# Nanobody variants against a DUF1428 domain-containing protein

Target, a DUF1428 domain-containing protein: MSSYIDAFLFPIAEEHLQEYQKVAEAVAAIWMEYGVQAYYEFVGDDLSLPGTKSFVEAAGLKENELVIFGWALFPSKDIREDANKKVPQDPRMSKLVGPLMQPESKVFDAGRMLFGGFKFLTGLTE

Starting nanobody, numbered sequentially rather than by an antibody scheme: QVQLQESGGGLVEAGGSLRLSCLGSGLISTFFSVGWFRQAPGKEREFVASIDRNTGDTNYADSVKGRFTISRDNAKNTVYLQMSSLKPEDTAVYYCAGFRFLRGIVWGQGTQVTVSS

Co-folded model of the target and the binder:
Amino acid sequence: MSSYIDAFLFPIAEEHLQEYQKVAEAVAAIWMEYGVQAYYEFVGDDLSLPGTKSFVEAAGLKENELVIFGWALFPSKDIREDANKKVPQDPRMSKLVGPLMQPESKVFDAGRMLFGGFKFLTGLTE
Amino acid sequence: QVQLQESGGGLVEAGGSLRLSCLGSGLISTFFSVGWFRQAPGKEREFVASIDRNTGDTNYADSVKGRFTISRDNAKNTVYLQMSSLKPEDTAVYYCAGFRFLRGIVWGQGTQVTVSS
């Protein structure tokens, strides 16, 4: 079986970062219970390289916003499919993410979120 | 793949009622919440109402509170927007939206609601 990731990239207002981090930590733990092997989220820092299309541009970043980039690593696509069916139905998820999904919170802008699944190509781990 | 299809739009007189339906196909259970947005000509798309998939908690825009009710029938994979006491300013294309947290939003194609004075 080949590893599989779901990766995401989205802008977040700086004022929401700390609140988001607490939710993301709890969310990650739940995903691990459903078979995720590793879960990471990173805050953008050095996002402009001359000659490339930047993550700033890709995210449509506005003033006082940061880019979040993260992924969940699954042991296989089958496990990823099963987890994607079950995790949203876990009652803990609604309580954790519900406040962030309120329209007035403005944590998530649908038009600027990127998400996709990626099949394993190559990799090395220690 | 998850898809959303709206229905139930049409022409209605002011003070009238309509019920919009949003039918999901595929893995609609992957949504944390489902909502309705609307867009009038020349305006930005605005939030109308939402319902949490697991808790059933609802949220409404101030402009529709007391007139619109969102509900869900999980057995039919359908979310409804009951609109009452309609006003000409409610005229818009109404979009169903499914929220998957960090996996973005799934939009329907929209259904036209026209409220005549």

All structures and binding effects here are computed predictions, not measurements.

## The CDR3 arginine and CDR2

The Arg103→Pro variant's predicted grip on the target is looser than that of the starting design. In CDR3, binder Arg103 forms a salt bridge with target Asp6, hydrogen-bonds to target Asn84 and rests against target Phe115. Proline has neither the charge nor the reach for this, and it also restricts the backbone. These are plausible causes, but the variant has no reliable pose to check them against. The starting design remains the template, the best design so far, on which each new variant is built.

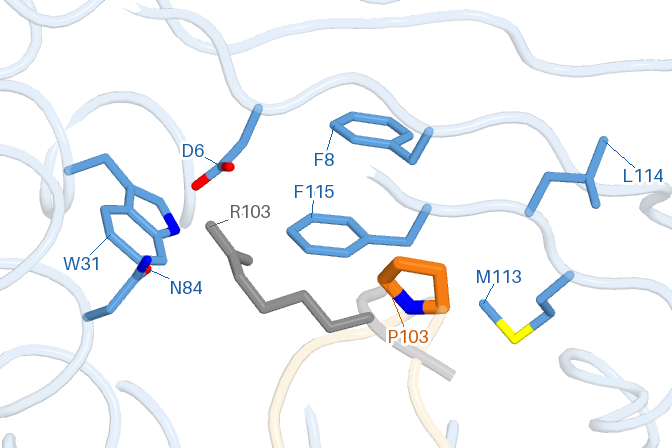
Arg103→Pro laid onto the template's pose near target Asp6, Asn84 and Phe115, with the old side chain gray, the new one orange and target residues blue. Only one of the repeated predictions is pictured each time, with dashes for its possible hydrogen bonds; the text counts only contacts that most of the models share.

Relative to the template, Asn59→Ala weakens the modelled association with the target. Binder Asn59, in CDR2, hydrogen-bonds to target Gln102. Alanine is probably too short to engage that residue, although the variant's placement is uncertain. The mutation is dropped.

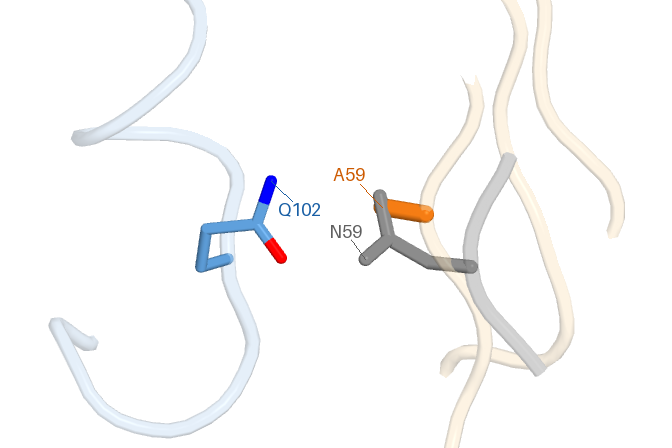
Asn59→Ala beside target Gln102.

The Arg103→Phe form of the binder is predicted to grip the target less tightly. No dependable pose emerges. In principle, a ring at this CDR3 position could still lie against target Phe115, but it cannot replace the salt bridge to target Asp6 or the hydrogen bond to target Asn84. Bulk alone seems insufficient, and arginine stays.

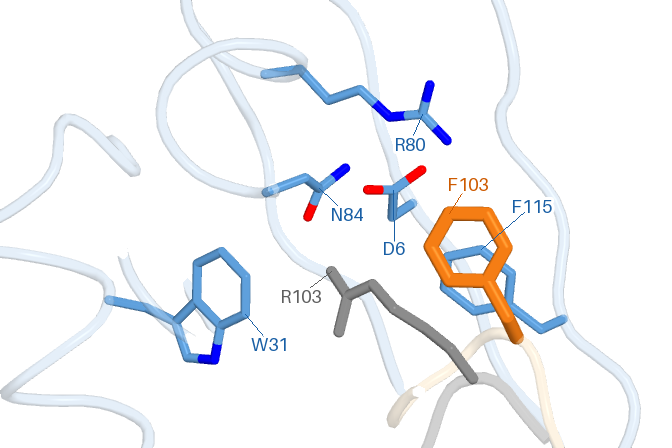
Arg103→Phe laid onto the template's pose among target Asp6, Trp31, Arg80, Asn84 and Phe115.

For Asp52→Glu, the prediction is a setback. Binder Asp52, in CDR2, only grazes target Ser94, and the glutamate variant cannot be placed with confidence. Since the charge is unchanged, the extra methylene may be hard to accommodate, but so faint a contact does not explain the loss. The template keeps aspartate.

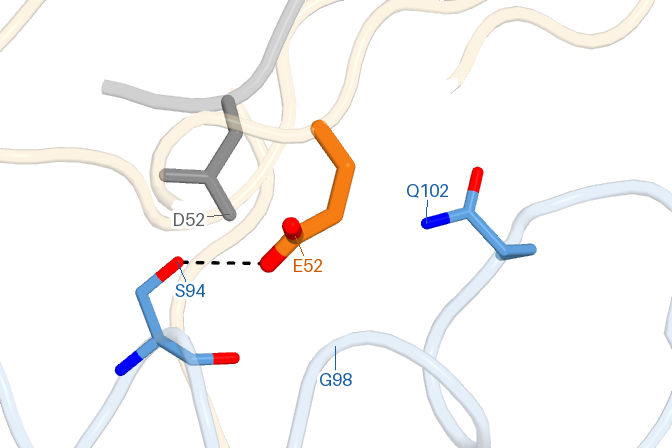
Asp52→Glu near target Ser94, Gly98 and Gln102.

## CDR3 and the start of CDR1

Relative to the template, Leu102→Gln makes the computed interaction stronger. In CDR3, binder Leu102 sits against target Phe8, Phe10, Tyr20 and Phe108. Glutamine keeps the packing with target Phe8 and Phe10 and makes hydrogen bonds to target Tyr20, Tyr39 and Glu41. Next door, binder Phe101 gains contact with target Tyr20.

The leucine's contacts make this site look purely hydrophobic, yet it also offers tyrosine hydroxyls and a carboxylate. An amide can both donate and accept hydrogen bonds, so glutamine probably satisfies groups that leucine cannot. This variant becomes the template.

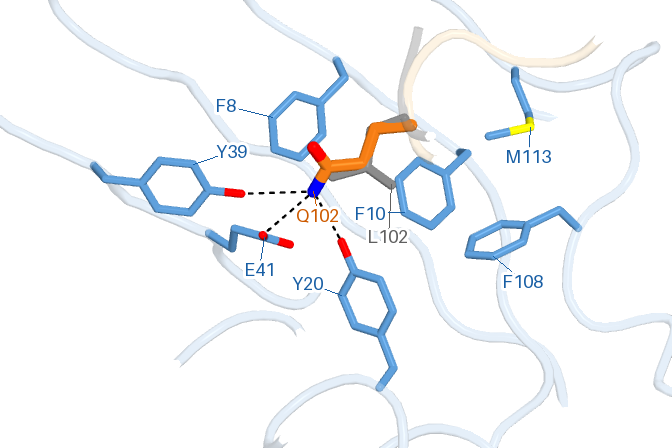
Leu102→Gln among target Phe8, Phe10, Tyr20, Tyr39 and Glu41.

The binder carrying Thr30→Ser roughly matches the template in predicted binding. In CDR1, threonine brushes target Asn84 and Pro88, while serine brushes only Pro88. The lost methyl group appears to contribute little, and the template retains threonine.

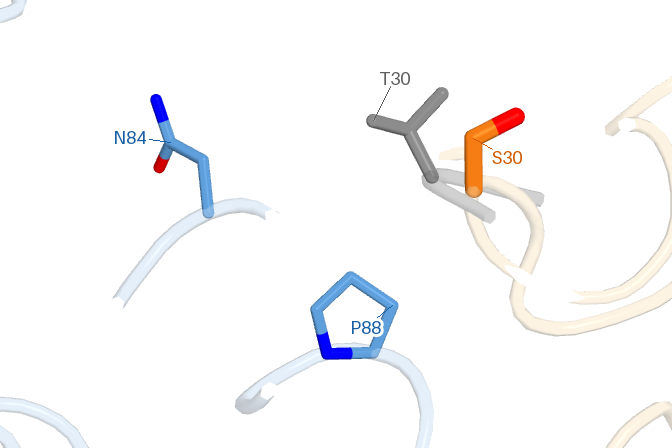
Thr30→Ser beside target Asn84 and Pro88.

The Ser29→Glu/Phe101→Gln variant's modelled grip is far looser than the template's. Binder Ser29, in CDR1, lies only just within reach of target Lys85, Pro88 and Gln89. Binder Phe101, in CDR3, nestles among target Tyr20, Val27, Val97, Met101 and Phe108. Replacing that ring with a polar amide is the likelier source of harm, but there is no trustworthy pose, and neither mutation is tested alone. Both are discarded.

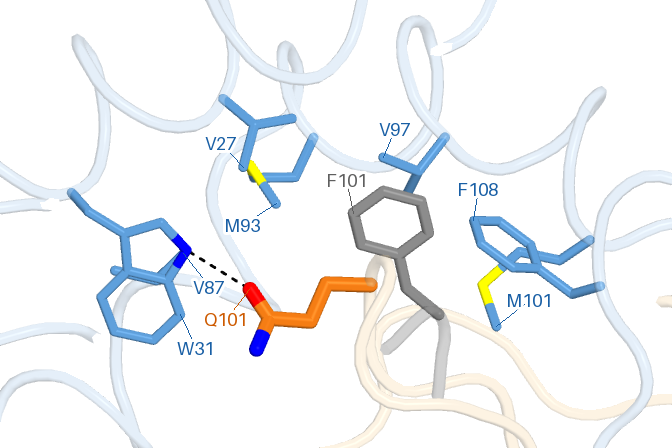
Phe101→Gln with target Val27, Val97, Met101 and Phe108.

Relative to the template, Arg103→Glu greatly weakens the predicted association. The CDR3 arginine engages target Asp6, Asn84 and Phe115, despite the like charge of target Arg80 nearby. Glutamate might suit that target arginine, but it would also face Asp6 with a negative charge. Its pose is unresolved, so this repulsion is an inference, consistent with proline and phenylalanine also faring badly without the salt bridge. Binder Arg103 is kept.

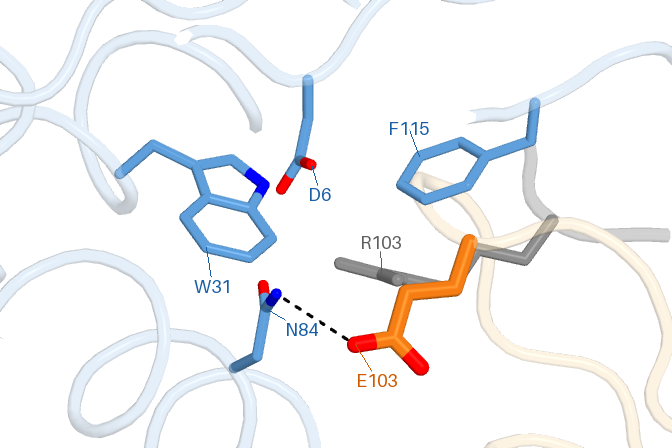
Arg103→Glu near target Asp6, Trp31, Asn84 and Phe115.

## CDR1 and CDR2 along the target's helices

The Phe32→Ile/Asn59→Ile form of the binder is expected to grip the target more tightly. In CDR1, binder Phe32 contacts target Pro88, Met93, Val97 and Met101, and isoleucine keeps these while adding target Ser94. At binder position 59 in CDR2, both asparagine and isoleucine now only skim target Gln102. The compact, branched Ile32 may fit the helical surface better than a flat ring, but the gain cannot be assigned to either mutation alone. Both enter the template.

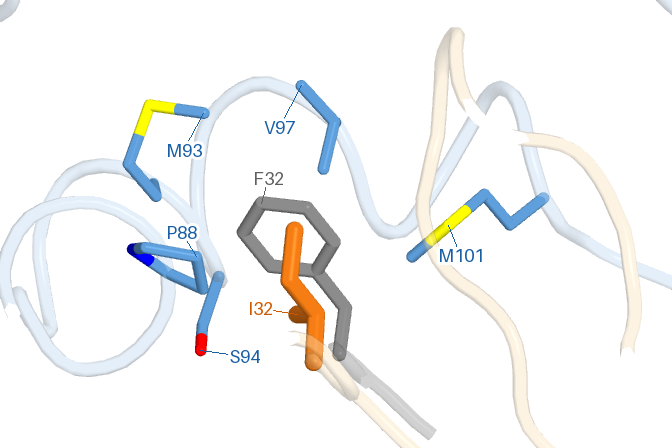
Phe32→Ile against target Pro88, Met93, Ser94, Val97 and Met101.

Ser33→Ile comes out as a predicted setback. Binder Ser33, in CDR1, hardly reaches target Met101, whereas isoleucine packs against it, and binder Leu27 also gains contact with target Lys85. These added contacts do not explain the loss. The larger side chain may strain the binder's own loop arrangement. Serine stays.

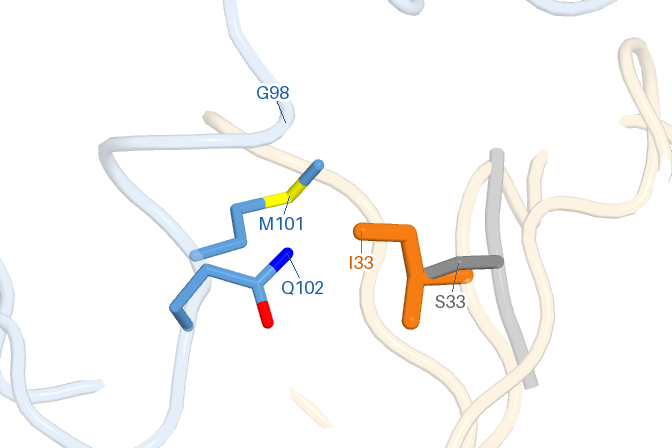
Ser33→Ile near target Gly98, Met101 and Gln102.

Relative to the template, Ile32→Arg makes the modelled interaction much weaker. The CDR1 isoleucine covers target Pro88, Met93, Ser94, Val97 and Met101, a mostly nonpolar patch. The variant yields no reliable pose, but burying a long, charged side chain there without an acidic partner would probably be costly. The template is unchanged.

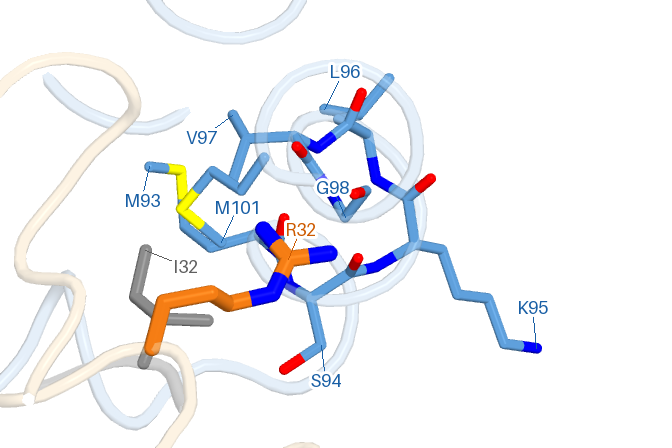
Ile32→Arg laid onto the template's pose beside target Met93, Ser94, Val97 and Met101.

## The CDR3 aromatic and the other loops

The binder carrying Phe101→Tyr outperforms the template in predicted binding. Tyrosine preserves this CDR3 position's packing with target Val27, Val97 and Phe108. The contact with target Tyr20 is lost, as is that between binder Ile32 and target Val97. No hydrogen bond appears for the new hydroxyl, so the contacts leave the gain unexplained. Tyr101 joins the template.

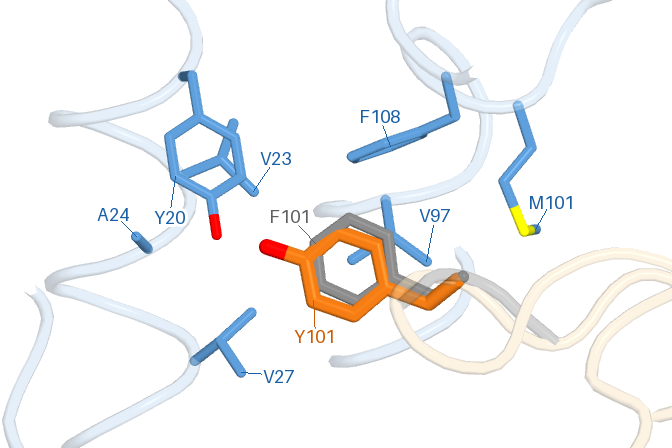
Phe101→Tyr among target Tyr20, Val27, Val97 and Phe108.

The Ser29→Phe variant's computed grip is about as tight as before. In the current template, this CDR1 serine rests on target Lys85, and phenylalanine reaches target Asn84 as well. Elsewhere, binder Ile32 regains target Val97 and binder Tyr101 picks up target Val23. The extra packing brings no evident benefit, so the mutation is not carried forward.

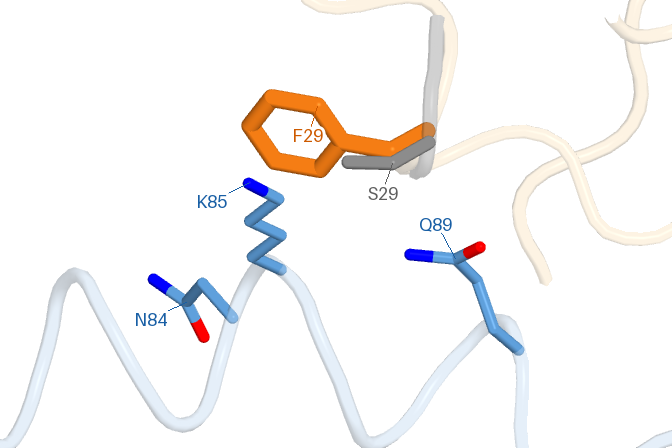
Ser29→Phe beside target Asn84, Lys85 and Gln89.

Relative to the template, Ile32→Leu/Ile59→Asn sharply weakens the predicted association. In CDR1, leucine keeps target Pro88, Met93 and Met101 but loses target Ser94, and the hydrogen bond from binder Asn54 to that serine also disappears. In CDR2, binder Ile59 now packs against target Gln102, which asparagine scarcely meets. Binder Tyr101 gains target Val23 without making up the difference.

Leucine and isoleucine differ in branching rather than size, so the fit around target Ser94 may be sensitive to shape. The reversion at binder position 59 could matter too, and the two effects are not separated. Both isoleucines stay.

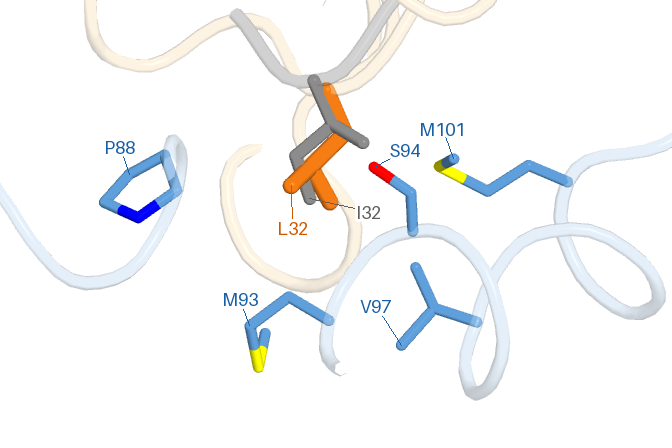
Ile32→Leu with target Pro88, Met93, Ser94, Val97 and Met101.

The Tyr101→Trp form of the binder is predicted to hold the target less tightly. The larger CDR3 ring retains target Val97 and Phe108 and adds target Tyr20, Val23 and Leu100, but gives up target Val27. It may be too bulky to settle where tyrosine does, although the contacts alone do not establish this. Tyrosine is retained.

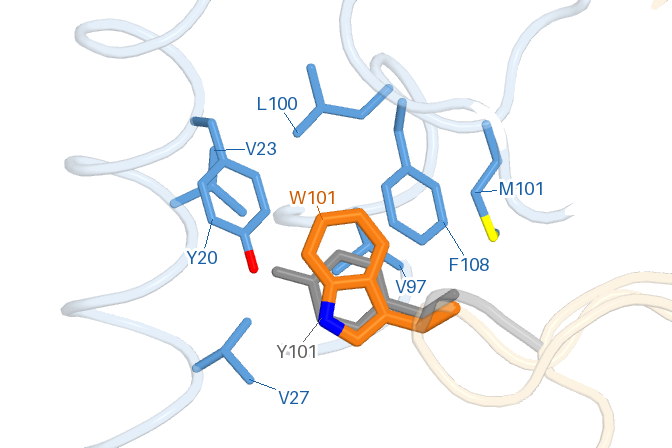
Tyr101→Trp among target Tyr20, Val23, Val27, Val97, Leu100 and Phe108.

For Ser33→Ile, now on the template containing Tyr101, the prediction is again a setback. As before, a glancing contact between this CDR1 position and target Met101 becomes real packing. The cause of the loss remains unclear, but its recurrence suggests that it does not depend on whether binder position 101 holds phenylalanine or tyrosine. The template keeps Ser33.

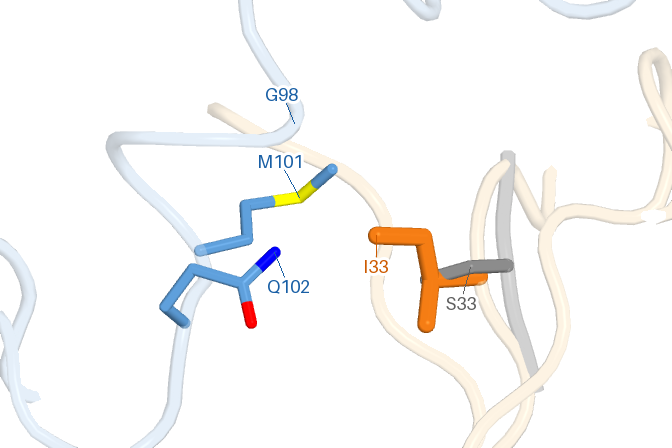
Ser33→Ile beside target Gly98, Met101 and Gln102.

## The whole interface

The best design overall carries Phe32→Ile/Asn59→Ile/Phe101→Tyr/Leu102→Gln. It is predicted to bind far better than the starting nanobody, and its interface is modelled with confidence.

Final sequence: QVQLQESGGGLVEAGGSLRLSCLGSGLISTFISVGWFRQAPGKEREFVASIDRNTGDTIYADSVKGRFTISRDNAKNTVYLQMSSLKPEDTAVYYCAGFRYQRGIVWGQGTQVTVSS

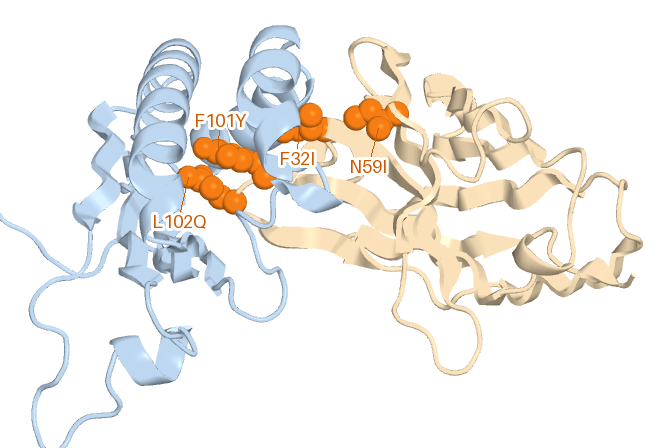
The final complex, with the target pale blue, the binder pale orange and the side chains that differ from the start as orange spheres.

The predictions favor three different kinds of side chain in a row in CDR3. Binder position 101 suits a single aromatic ring, preferably tyrosine, against target Val27, Val97 and Phe108. Position 102 suits glutamine, which lies against target Phe8 while hydrogen-bonding to target Tyr20, Tyr39 and Glu41. Position 103 suits arginine, which pairs with target Asp6 and also engages target Asn84 and Phe115.

Along the target's helices, the predictions favor isoleucines at binder positions 32 and 59, introduced as a pair. The first covers target Pro88, Met93, Ser94 and Met101, and the second meets target Gln102. Short polar residues complement them: binder Asp52 and Asn54 hydrogen-bond to target Ser94, and Asn54 also bonds to the backbone of target Pro88. Binder Phe47, Phe99 and Ile105 add nonpolar contact with target Pro103, Met101 and Ala110, respectively, though no variant tests them.

The predictions disfavor removing or reversing the charge at binder position 103, placing arginine at 32, or shortening 59 to alanine. They also disfavor enlarging 33 to isoleucine, 52 to glutamate or 101 to tryptophan, while phenylalanine at 29 and serine at 30 make little difference. Against this target, matching each site's shape and polarity appears to do more for predicted binding than adding contacts.